The target is dynein light chain roadblock from birds: MAEVEETLKRIQSQKGVQGIIVVNSEGIPIKSTMDNSTTIQYAGLMHSFIMKARSTVRDIDPQNDLTFLRIRSKKNEIMVAPDKDYFLIVIQNPTE

The starting binder is a nanobody, numbered sequentially along its chain: QWQLVESGGGLVQAGGSLRLSCTASGFTVSTNLMAWYRQTAGNEREWVAFIYPNGYTTYAKSVKGRFTISRDNAKNTVYLQMNSLKPEDTAVYYCATITYERYGDRYKHWGQGTPVTVSS

Modelled complex:
């Protein structure tokens, strides 16, 4: 868990990062750099989404596994990366 | 002051059903992350189910398909419908809400718990 906190601080300091949420494999938010309502909203929505994405990758090829997911919209980009038993959700400015 | 009061626990035979209730005061269940946990003697509290403000629910593997978390926003109440109960479901069940501070850890707010015993 100390590794997670160091990673959060490093990523949060990068230009354009709005916030970071760590969610465990059960969909429980563990840590967040964002406020309570934003944390809960993103965690629930993204957990359901990434679980479907992970199963889709596995259904196409059982020898494969999802390494990350990127969703870009008008106002932000959401990056989700599985890391062992956790999902790292990063909300950032659009790159261009 | 935030309070959670559970009810509905009791003794039930294996294969039976119970519905637990949790009434909140001091905050609104529909805008918070609501949870059920359970605890057996000598063990840490184990997560059972979540319900998110948007209605998304998630369950521990051991109860998925048998338990259903729901809420009645008008009554500010969360429920746990427990079907097909097994002796290993015997525990004290706790209602909880979980909040997150910016850059901080999570805080769990607990009820007093309601005991459930499932006899074989």
């Amino acid at each position: 868990m100390a590794e997670v906190e160091e990673t959060l601080k490093r990523i949060q300091s990068q230009k354009g990062v709005q916030g970071i949420i760590v969610v465990n494999s059960e969909g429980i938010p563990i840590k967040s750099t964002m406020d309570n309502s934003t944390t809960i909203q993103y965690a629930g929505l993204m957990h359901s989404f990434i679980m479907k994405a992970r199963s889709t990758v596995r259904d196409i090829d059982p020898q494969n596994d999802l390494t990350f997911l990127r969703i870009r919209s008008k106002k932000n980009e959401i990056m989700v990366a599985p890391d062992k038993d956790y999902f790292l959700i990063v909300i950032q400015n659009p790159t261009e | 002051q935030w309070q959670l009061v559970e009810s509905g626990g009791g003794l039930v035979q294996a294969g039976g059903s119970l519905r637990l209730s949790c009434t909140a005061s001091g905050f609104t269940v529909s805008t918070n992350l609501m949870a059920w946990y359970r605890q057996t003697a000598g063990n840490e509290r184990e997560w059972v189910a979540f319900i998110y403000p948007n209605g998304y629910t998630t369950y521990a593997k051991s109860v998925k398909g048998r338990f259903t978390i729901s809420r009645d926003n008008a009554k500010n109440t969360v429920y746990l419908q427990m079907n097909s109960l097994k002796p290993e479901d015997t525990a004290v069940y706790y209602c909880a809400t979980i909040t997150y501070e910016r850059y901080g850890d999570r805080y769990k707010h607990w009820g007093q718990g309601t005991p459930v015993t499932v006899s074989s």

All structures and binding changes described here are computational predictions, not experimental observations.

## Variant 1: positions 100 and 106

Changing binder tyrosine 100 to phenylalanine and arginine 106 to tyrosine is predicted to give a poorer binder than the parent sequence, here the starting design. Without its hydroxyl, residue 100 in CDR3 loses a hydrogen bond to the target's Pro29 backbone, along with packing against Thr39 and Ile40. Tyr106 adds contact with target Ile28, apparently without compensating. Neither change is kept.

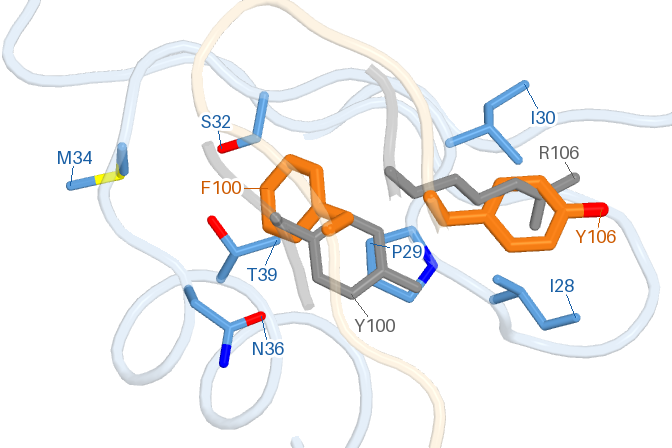
Tyrosine 100 to phenylalanine and arginine 106 to tyrosine near target Ile28, Pro29 and Thr39, with old side chains gray, new ones orange and target residues blue. Each close-up shows one of several predicted models, with close polar atoms joined by dashes; the discussion ignores those that don't recur across predictions.

## Variant 2: position 104

The glycine 104 to serine variant shows neither gain nor loss in predicted binding. This CDR3 glycine only grazes target Ser32, and serine likewise grazes Lys31, suggesting a peripheral position. Glycine stays.

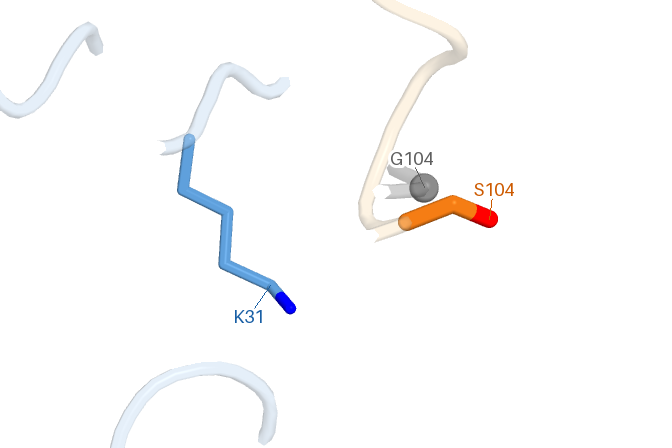
Glycine 104 to serine beside target Lys31.

## Variant 3: position 106

The arginine 106 to glutamine variant is modelled as about as good a binder as the parent sequence. It exchanges packing against target Ile30 for a hydrogen bond to the Pro29 backbone, apparently an even trade, and is not adopted.

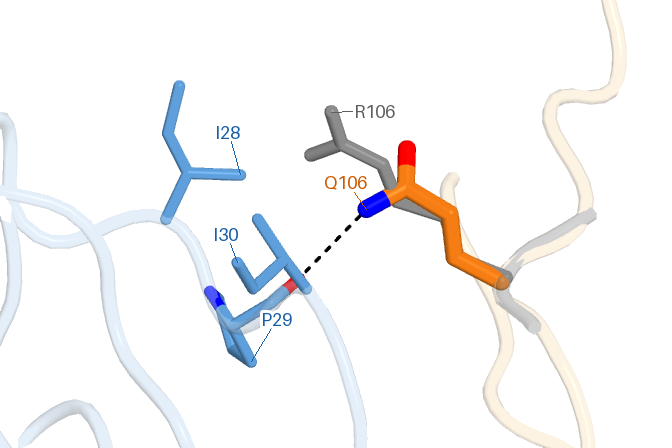
Arginine 106 to glutamine beside target Ile28, Pro29 and Ile30.

## Variant 4: positions 52 and 104

Given tyrosine 52 to leucine and glycine 104 to threonine, the variant is expected to bind far less well than the parent sequence. Tyr52, in CDR2, hydrogen-bonds to the target's Gly27 backbone and lies against the helix residues Ile40, Ala43 and Gly44. Leucine cannot make that bond, but no reliable complex emerges to show which change does the harm. Both are discarded.

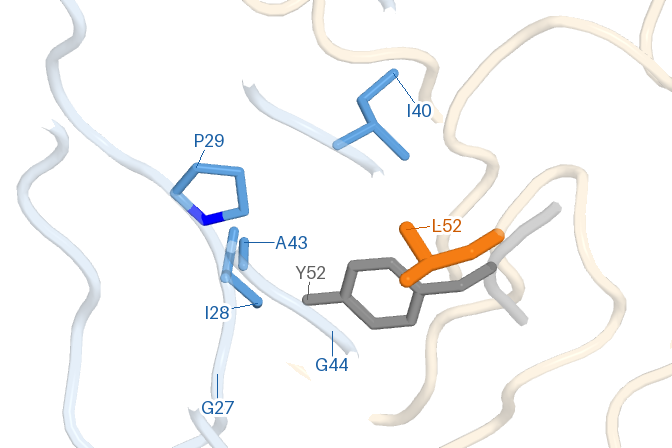
Tyrosine 52 to leucine near target Gly27, Ile40, Ala43 and Gly44.

## Variant 5: position 100

Changing tyrosine 100 to glutamine is predicted to leave a poorer binder than the parent sequence. Glutamine keeps the main-chain hydrogen bond to target Asn36 and reaches Lys31, but loses the Pro29 hydrogen bond and the Ile40 contact. Polarity alone seems unable to replace a ring that both covers surface and positions a hydroxyl. Tyrosine stays.

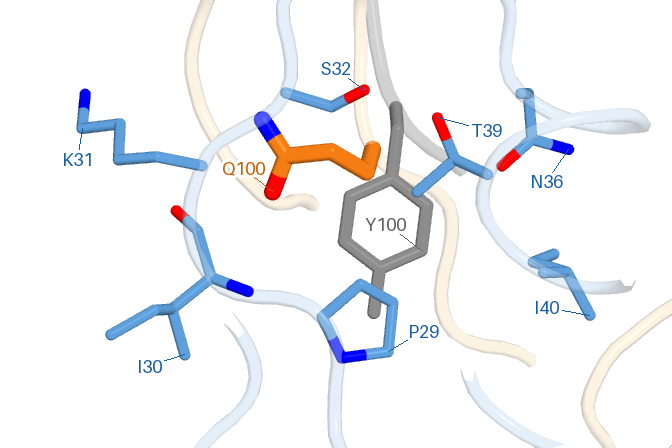
Tyrosine 100 to glutamine among target Pro29, Lys31, Asn36 and Ile40.

## Variant 6: positions 52 and 56

The variant with tyrosine 52 to phenylalanine and tyrosine 56 to aspartate is dropped, as its computed binding is far worse. Phenylalanine lacks the hydroxyl for bonding to target Gly27. Aspartate puts a short, charged group where the CDR2 residue Tyr56 covers target Gly44 and Ser48 and hydrogen-bonds to His47. Either could matter, but the variant cannot be placed reliably on the target.

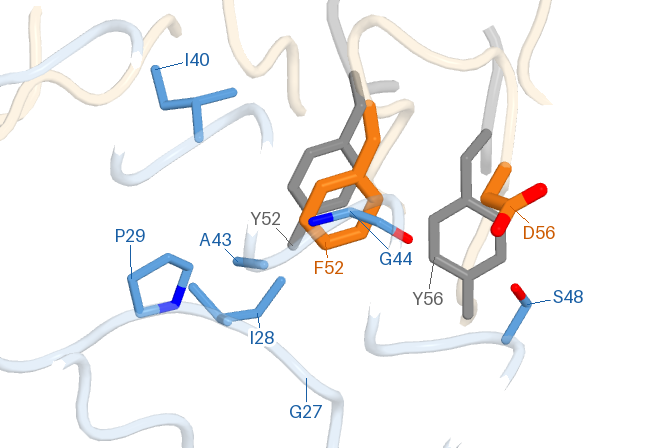
Tyrosine 52 to phenylalanine and tyrosine 56 to aspartate near target Gly27, Gly44 and Ser48.

## Variant 7: position 102

The arginine 102 to histidine variant is modelled as a weaker binder than the parent sequence. Arg102, in CDR3, lies along the target's loop at Thr33 and Met34 and hydrogen-bonds to the Thr33 backbone. Histidine shifts to Met34 and Asp35, bonding to the latter's backbone instead. The longer, flexible arginine may follow this loop better, and it is retained.

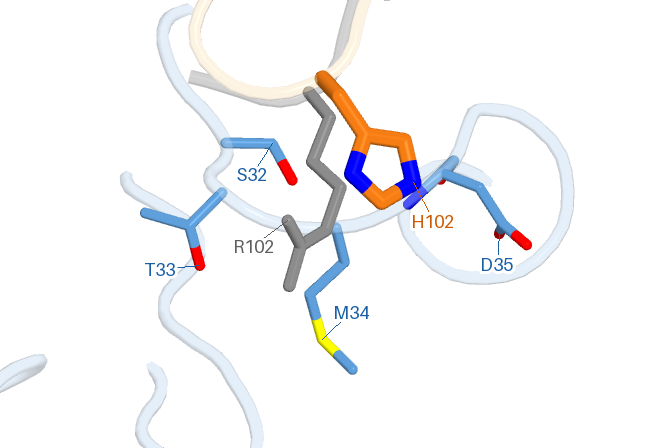
Arginine 102 to histidine beside target Thr33, Met34 and Asp35.

## Variant 8: positions 50 and 100

With phenylalanine 50 to tyrosine and tyrosine 100 to histidine, binding is expected to fall far short of the parent sequence. Phe50, in CDR2, rests against target Ile28, a nonpolar setting that may disfavor a hydroxyl, while histidine may be too short to bond to target Pro29. No dependable structure is available to test either idea, and both changes are rejected.

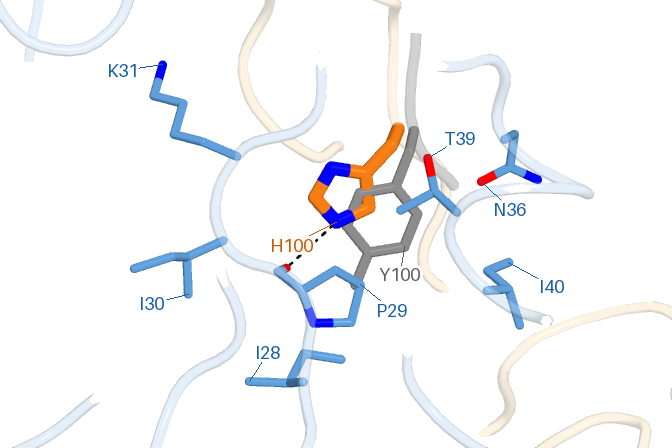
Tyrosine 100 to histidine near target Pro29, Asn36, Thr39 and Ile40.

## Variant 9: position 102

Changing arginine 102 to phenylalanine is predicted to weaken binding relative to the parent sequence. Like histidine, phenylalanine touches target Met34 and Asp35 but gives up Thr33. The similar result from both rings suggests that arginine's reach or charge is useful, and it stays.

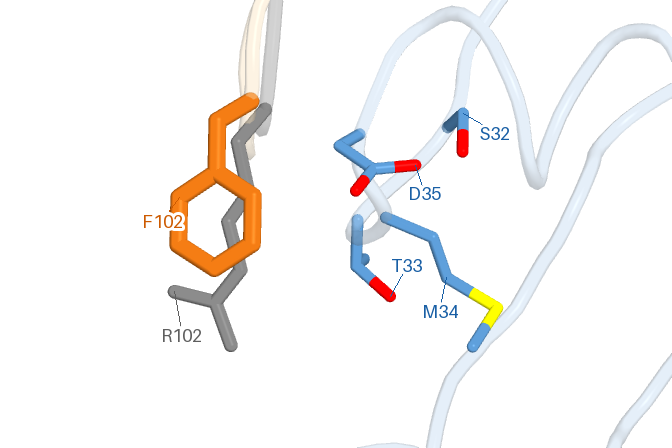
Arginine 102 to phenylalanine beside target Thr33, Met34 and Asp35.

## Variant 10: position 58

The threonine 58 to leucine variant is one to keep, with better predicted binding. This CDR2 position gives up a hydrogen bond to the target's Glu26 backbone and settles against Gly27. Glycine leaves its backbone accessible, and covering it with a nonpolar side chain may be worth more than a bond for which water competes. This variant becomes the parent sequence.

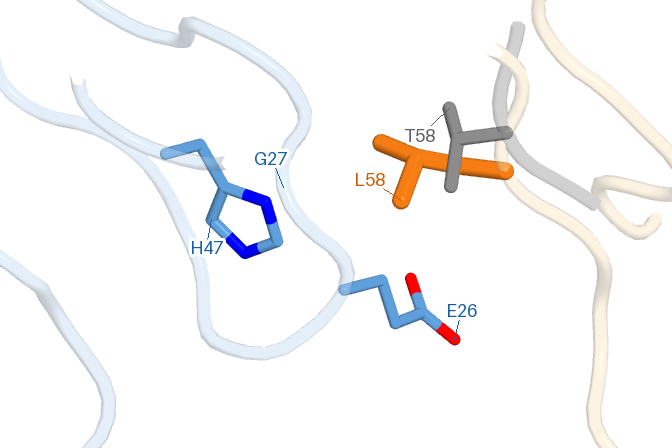
Threonine 58 to leucine near target Glu26, Gly27 and His47.

## Variant 11: positions 58 and 106

The variant with leucine 58 to threonine and arginine 106 to tyrosine is modelled as a weaker binder than the new parent sequence. Threonine loses the contact with target Gly27 and only brushes Glu26 and His47, while Tyr106 touches target Ile30 as arginine does. Undoing the previous gain is the likely cause, and neither change is kept.

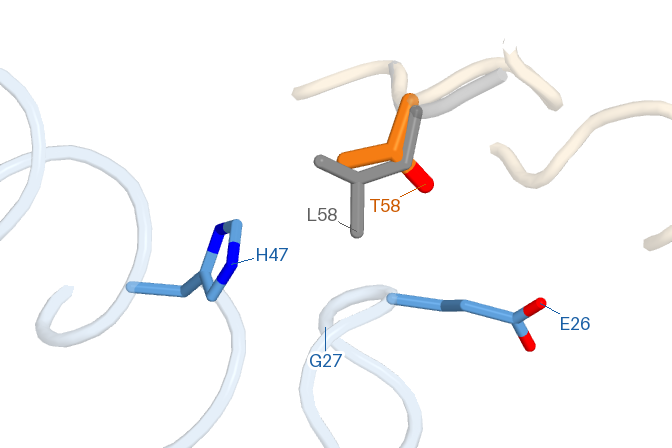
Leucine 58 to threonine near target Glu26, Gly27 and His47.

## Variant 12: positions 52 and 56

Given tyrosine 52 to threonine and tyrosine 56 to phenylalanine, the variant is expected to trail the parent sequence in binding by a wide margin. Threonine is probably too small to bridge target Gly27 and the helix, and phenylalanine cannot hydrogen-bond to target His47. The binding geometry is too uncertain to confirm either reason. Both tyrosines stay.

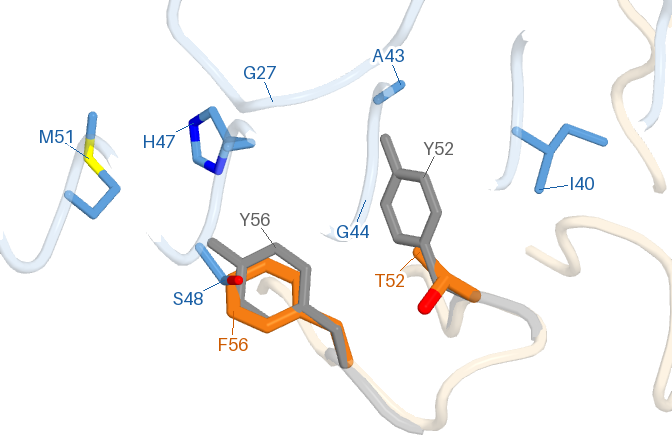
Tyrosine 52 to threonine and tyrosine 56 to phenylalanine, overlaid on the parent's pose near target Gly27, Gly44 and His47.

## Variant 13: positions 52 and 58

Changing tyrosine 52 to aspartate and leucine 58 to lysine is predicted to leave a far poorer binder than the parent sequence. Asp52 retains only a glancing contact with target Gly44, and Lys58 meets target Glu26 instead of Gly27. The binder's Tyr56 also loses its packing against target Gly44 and Ser48, and framework Trp47 loses target Ile28. The charged pair appears to unsettle the whole patch and is discarded.

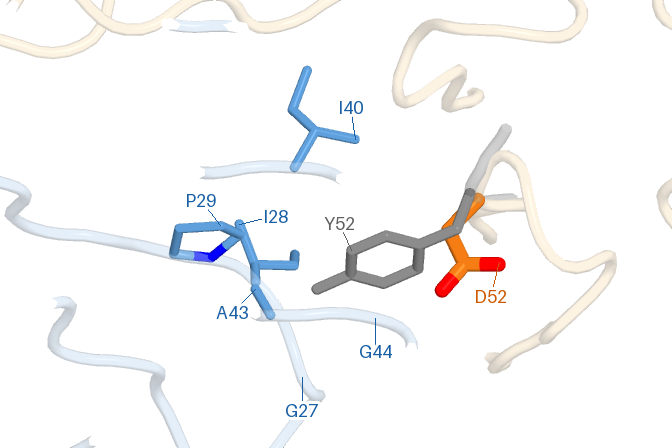
Tyrosine 52 to aspartate near target Gly27, Ile40 and Gly44.

## Variant 14: positions 54 and 56

The variant with asparagine 54 to proline and tyrosine 56 to histidine is set aside, with worse computed binding. In CDR2, Pro54 makes fuller contact with target Leu45 than asparagine does. His56 still covers target Gly44 and Ser48 but loses both packing and hydrogen bonding with His47. That loss may explain the result, although proline could also strain the loop.

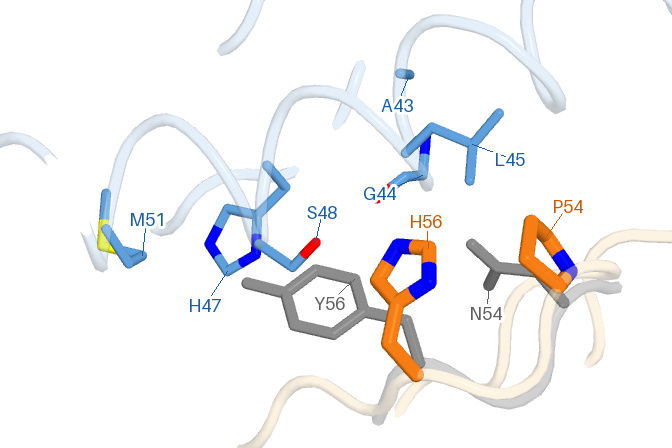
Asparagine 54 to proline and tyrosine 56 to histidine near target Leu45, His47 and Ser48.

## Variant 15: positions 103 and 106

The variant with tyrosine 103 to tryptophan and arginine 106 to glutamine is modelled as a stronger binder than the parent sequence. Trp103, in CDR3, preserves the backbone pairing with target Ser32 and the contact with Thr33. Its larger ring also reaches the target helix at Leu8, Lys9 and Gln12, and its backbone bonds to Lys31. Gln106 hydrogen-bonds to the target's Pro29 backbone. Since glutamine alone is neutral in variant 3, tryptophan probably supplies the gain, though it is not tested alone. Both changes are carried forward.

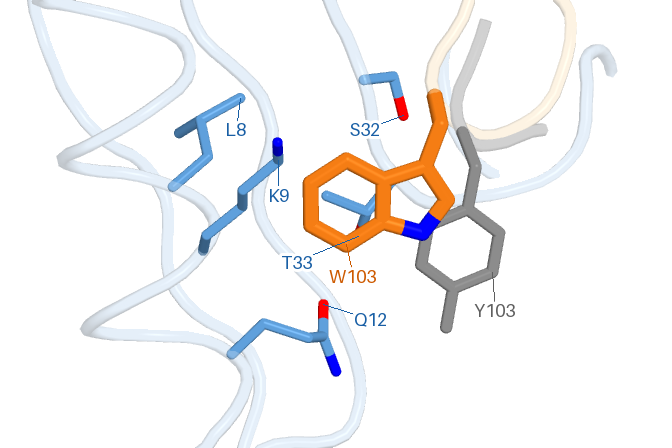
Tyrosine 103 to tryptophan near target Leu8, Lys9, Gln12 and Ser32.

## Variant 16: positions 54 and 58

With asparagine 54 to histidine and leucine 58 to isoleucine, the variant is expected to surpass the parent sequence in binding. His54 rests against target Leu45, which asparagine scarcely reaches, and Ile58 maintains the nonpolar cover over target Gly27. The binder's Leu33 also gains contact with target Pro29. Closer packing is a plausible explanation, but the two contributions cannot be separated. Both changes enter the parent sequence.

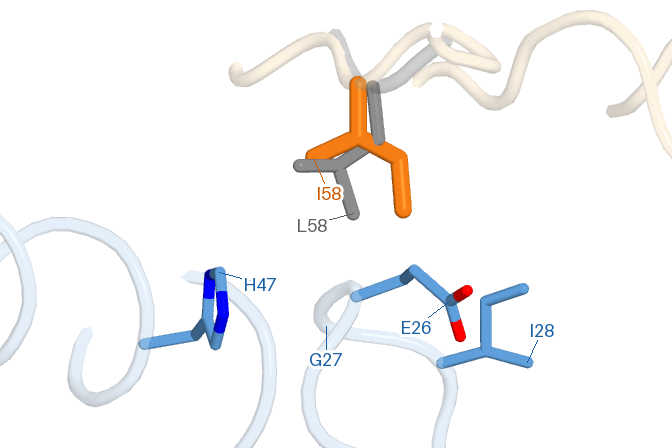
Leucine 58 to isoleucine near target Glu26, Gly27 and Ile28.

## Variant 17: positions 33 and 100

Changing leucine 33 to methionine and tyrosine 100 to leucine is predicted to give a much poorer binder than the parent sequence. Met33, in CDR1, retains the contacts with target Pro29 and Ile40. Leu100 reaches target Lys31 but loses Thr39, Ile40 and the Pro29 hydrogen bond. This echoes earlier losses at position 100, although methionine may contribute. Neither change is kept.

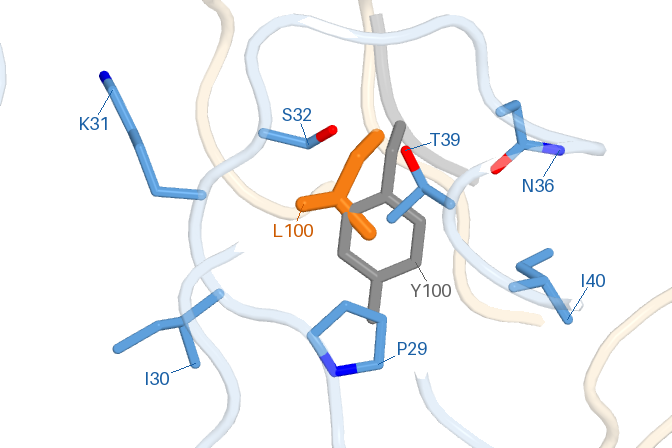
Tyrosine 100 to leucine among target Pro29, Lys31, Thr39 and Ile40.

## Variant 18: position 104

The glycine 104 to serine variant, made from the current parent sequence, brings no clear gain or loss in predicted binding. Either residue only skims target Lys31 and Ser32, so the added hydroxyl seems to find little to do. Glycine stays.

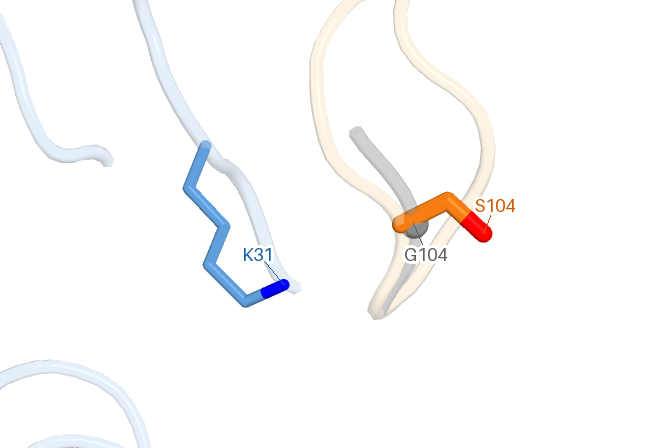
Glycine 104 to serine beside target Lys31.

## What the target favors

The best design is variant 16, predicted to bind far better than the starting nanobody. It carries His54, Ile58, Trp103 and Gln106.

Its sequence is: QWQLVESGGGLVQAGGSLRLSCTASGFTVSTNLMAWYRQTAGNEREWVAFIYPHGYTIYAKSVKGRFTISRDNAKNTVYLQMNSLKPEDTAVYYCATITYERWGDQYKHWGQGTPVTVSS

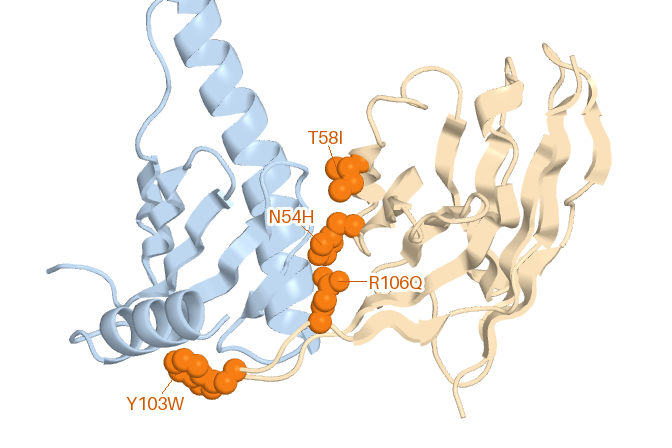
The final complex, with the target pale blue, the binder pale orange and side chains that differ from the start as orange spheres.

The predictions favor an interface built on binder Tyr52, Tyr56 and Tyr100. Their rings lie along the target helix from Thr39 to Ser48, while their hydroxyls bond to the Gly27 backbone, His47 and the Pro29 backbone, respectively. Binder Leu33, Trp47 and Phe50 add nonpolar support around target Ile28 and Pro29.

Around this core, the predictions favor leucine or isoleucine at binder position 58, arginine over histidine or phenylalanine at 102, and probably the large tryptophan ring at 103. Histidine at 54 is favored in combination with Ile58. Position 106 accepts arginine or glutamine, and 104 accepts glycine or serine.

The main thing to avoid is shortening the core tyrosines, replacing them with charged residues or removing their hydroxyls. Although most such changes are tested in pairs, every variant that replaces one of these tyrosines is predicted to bind worse.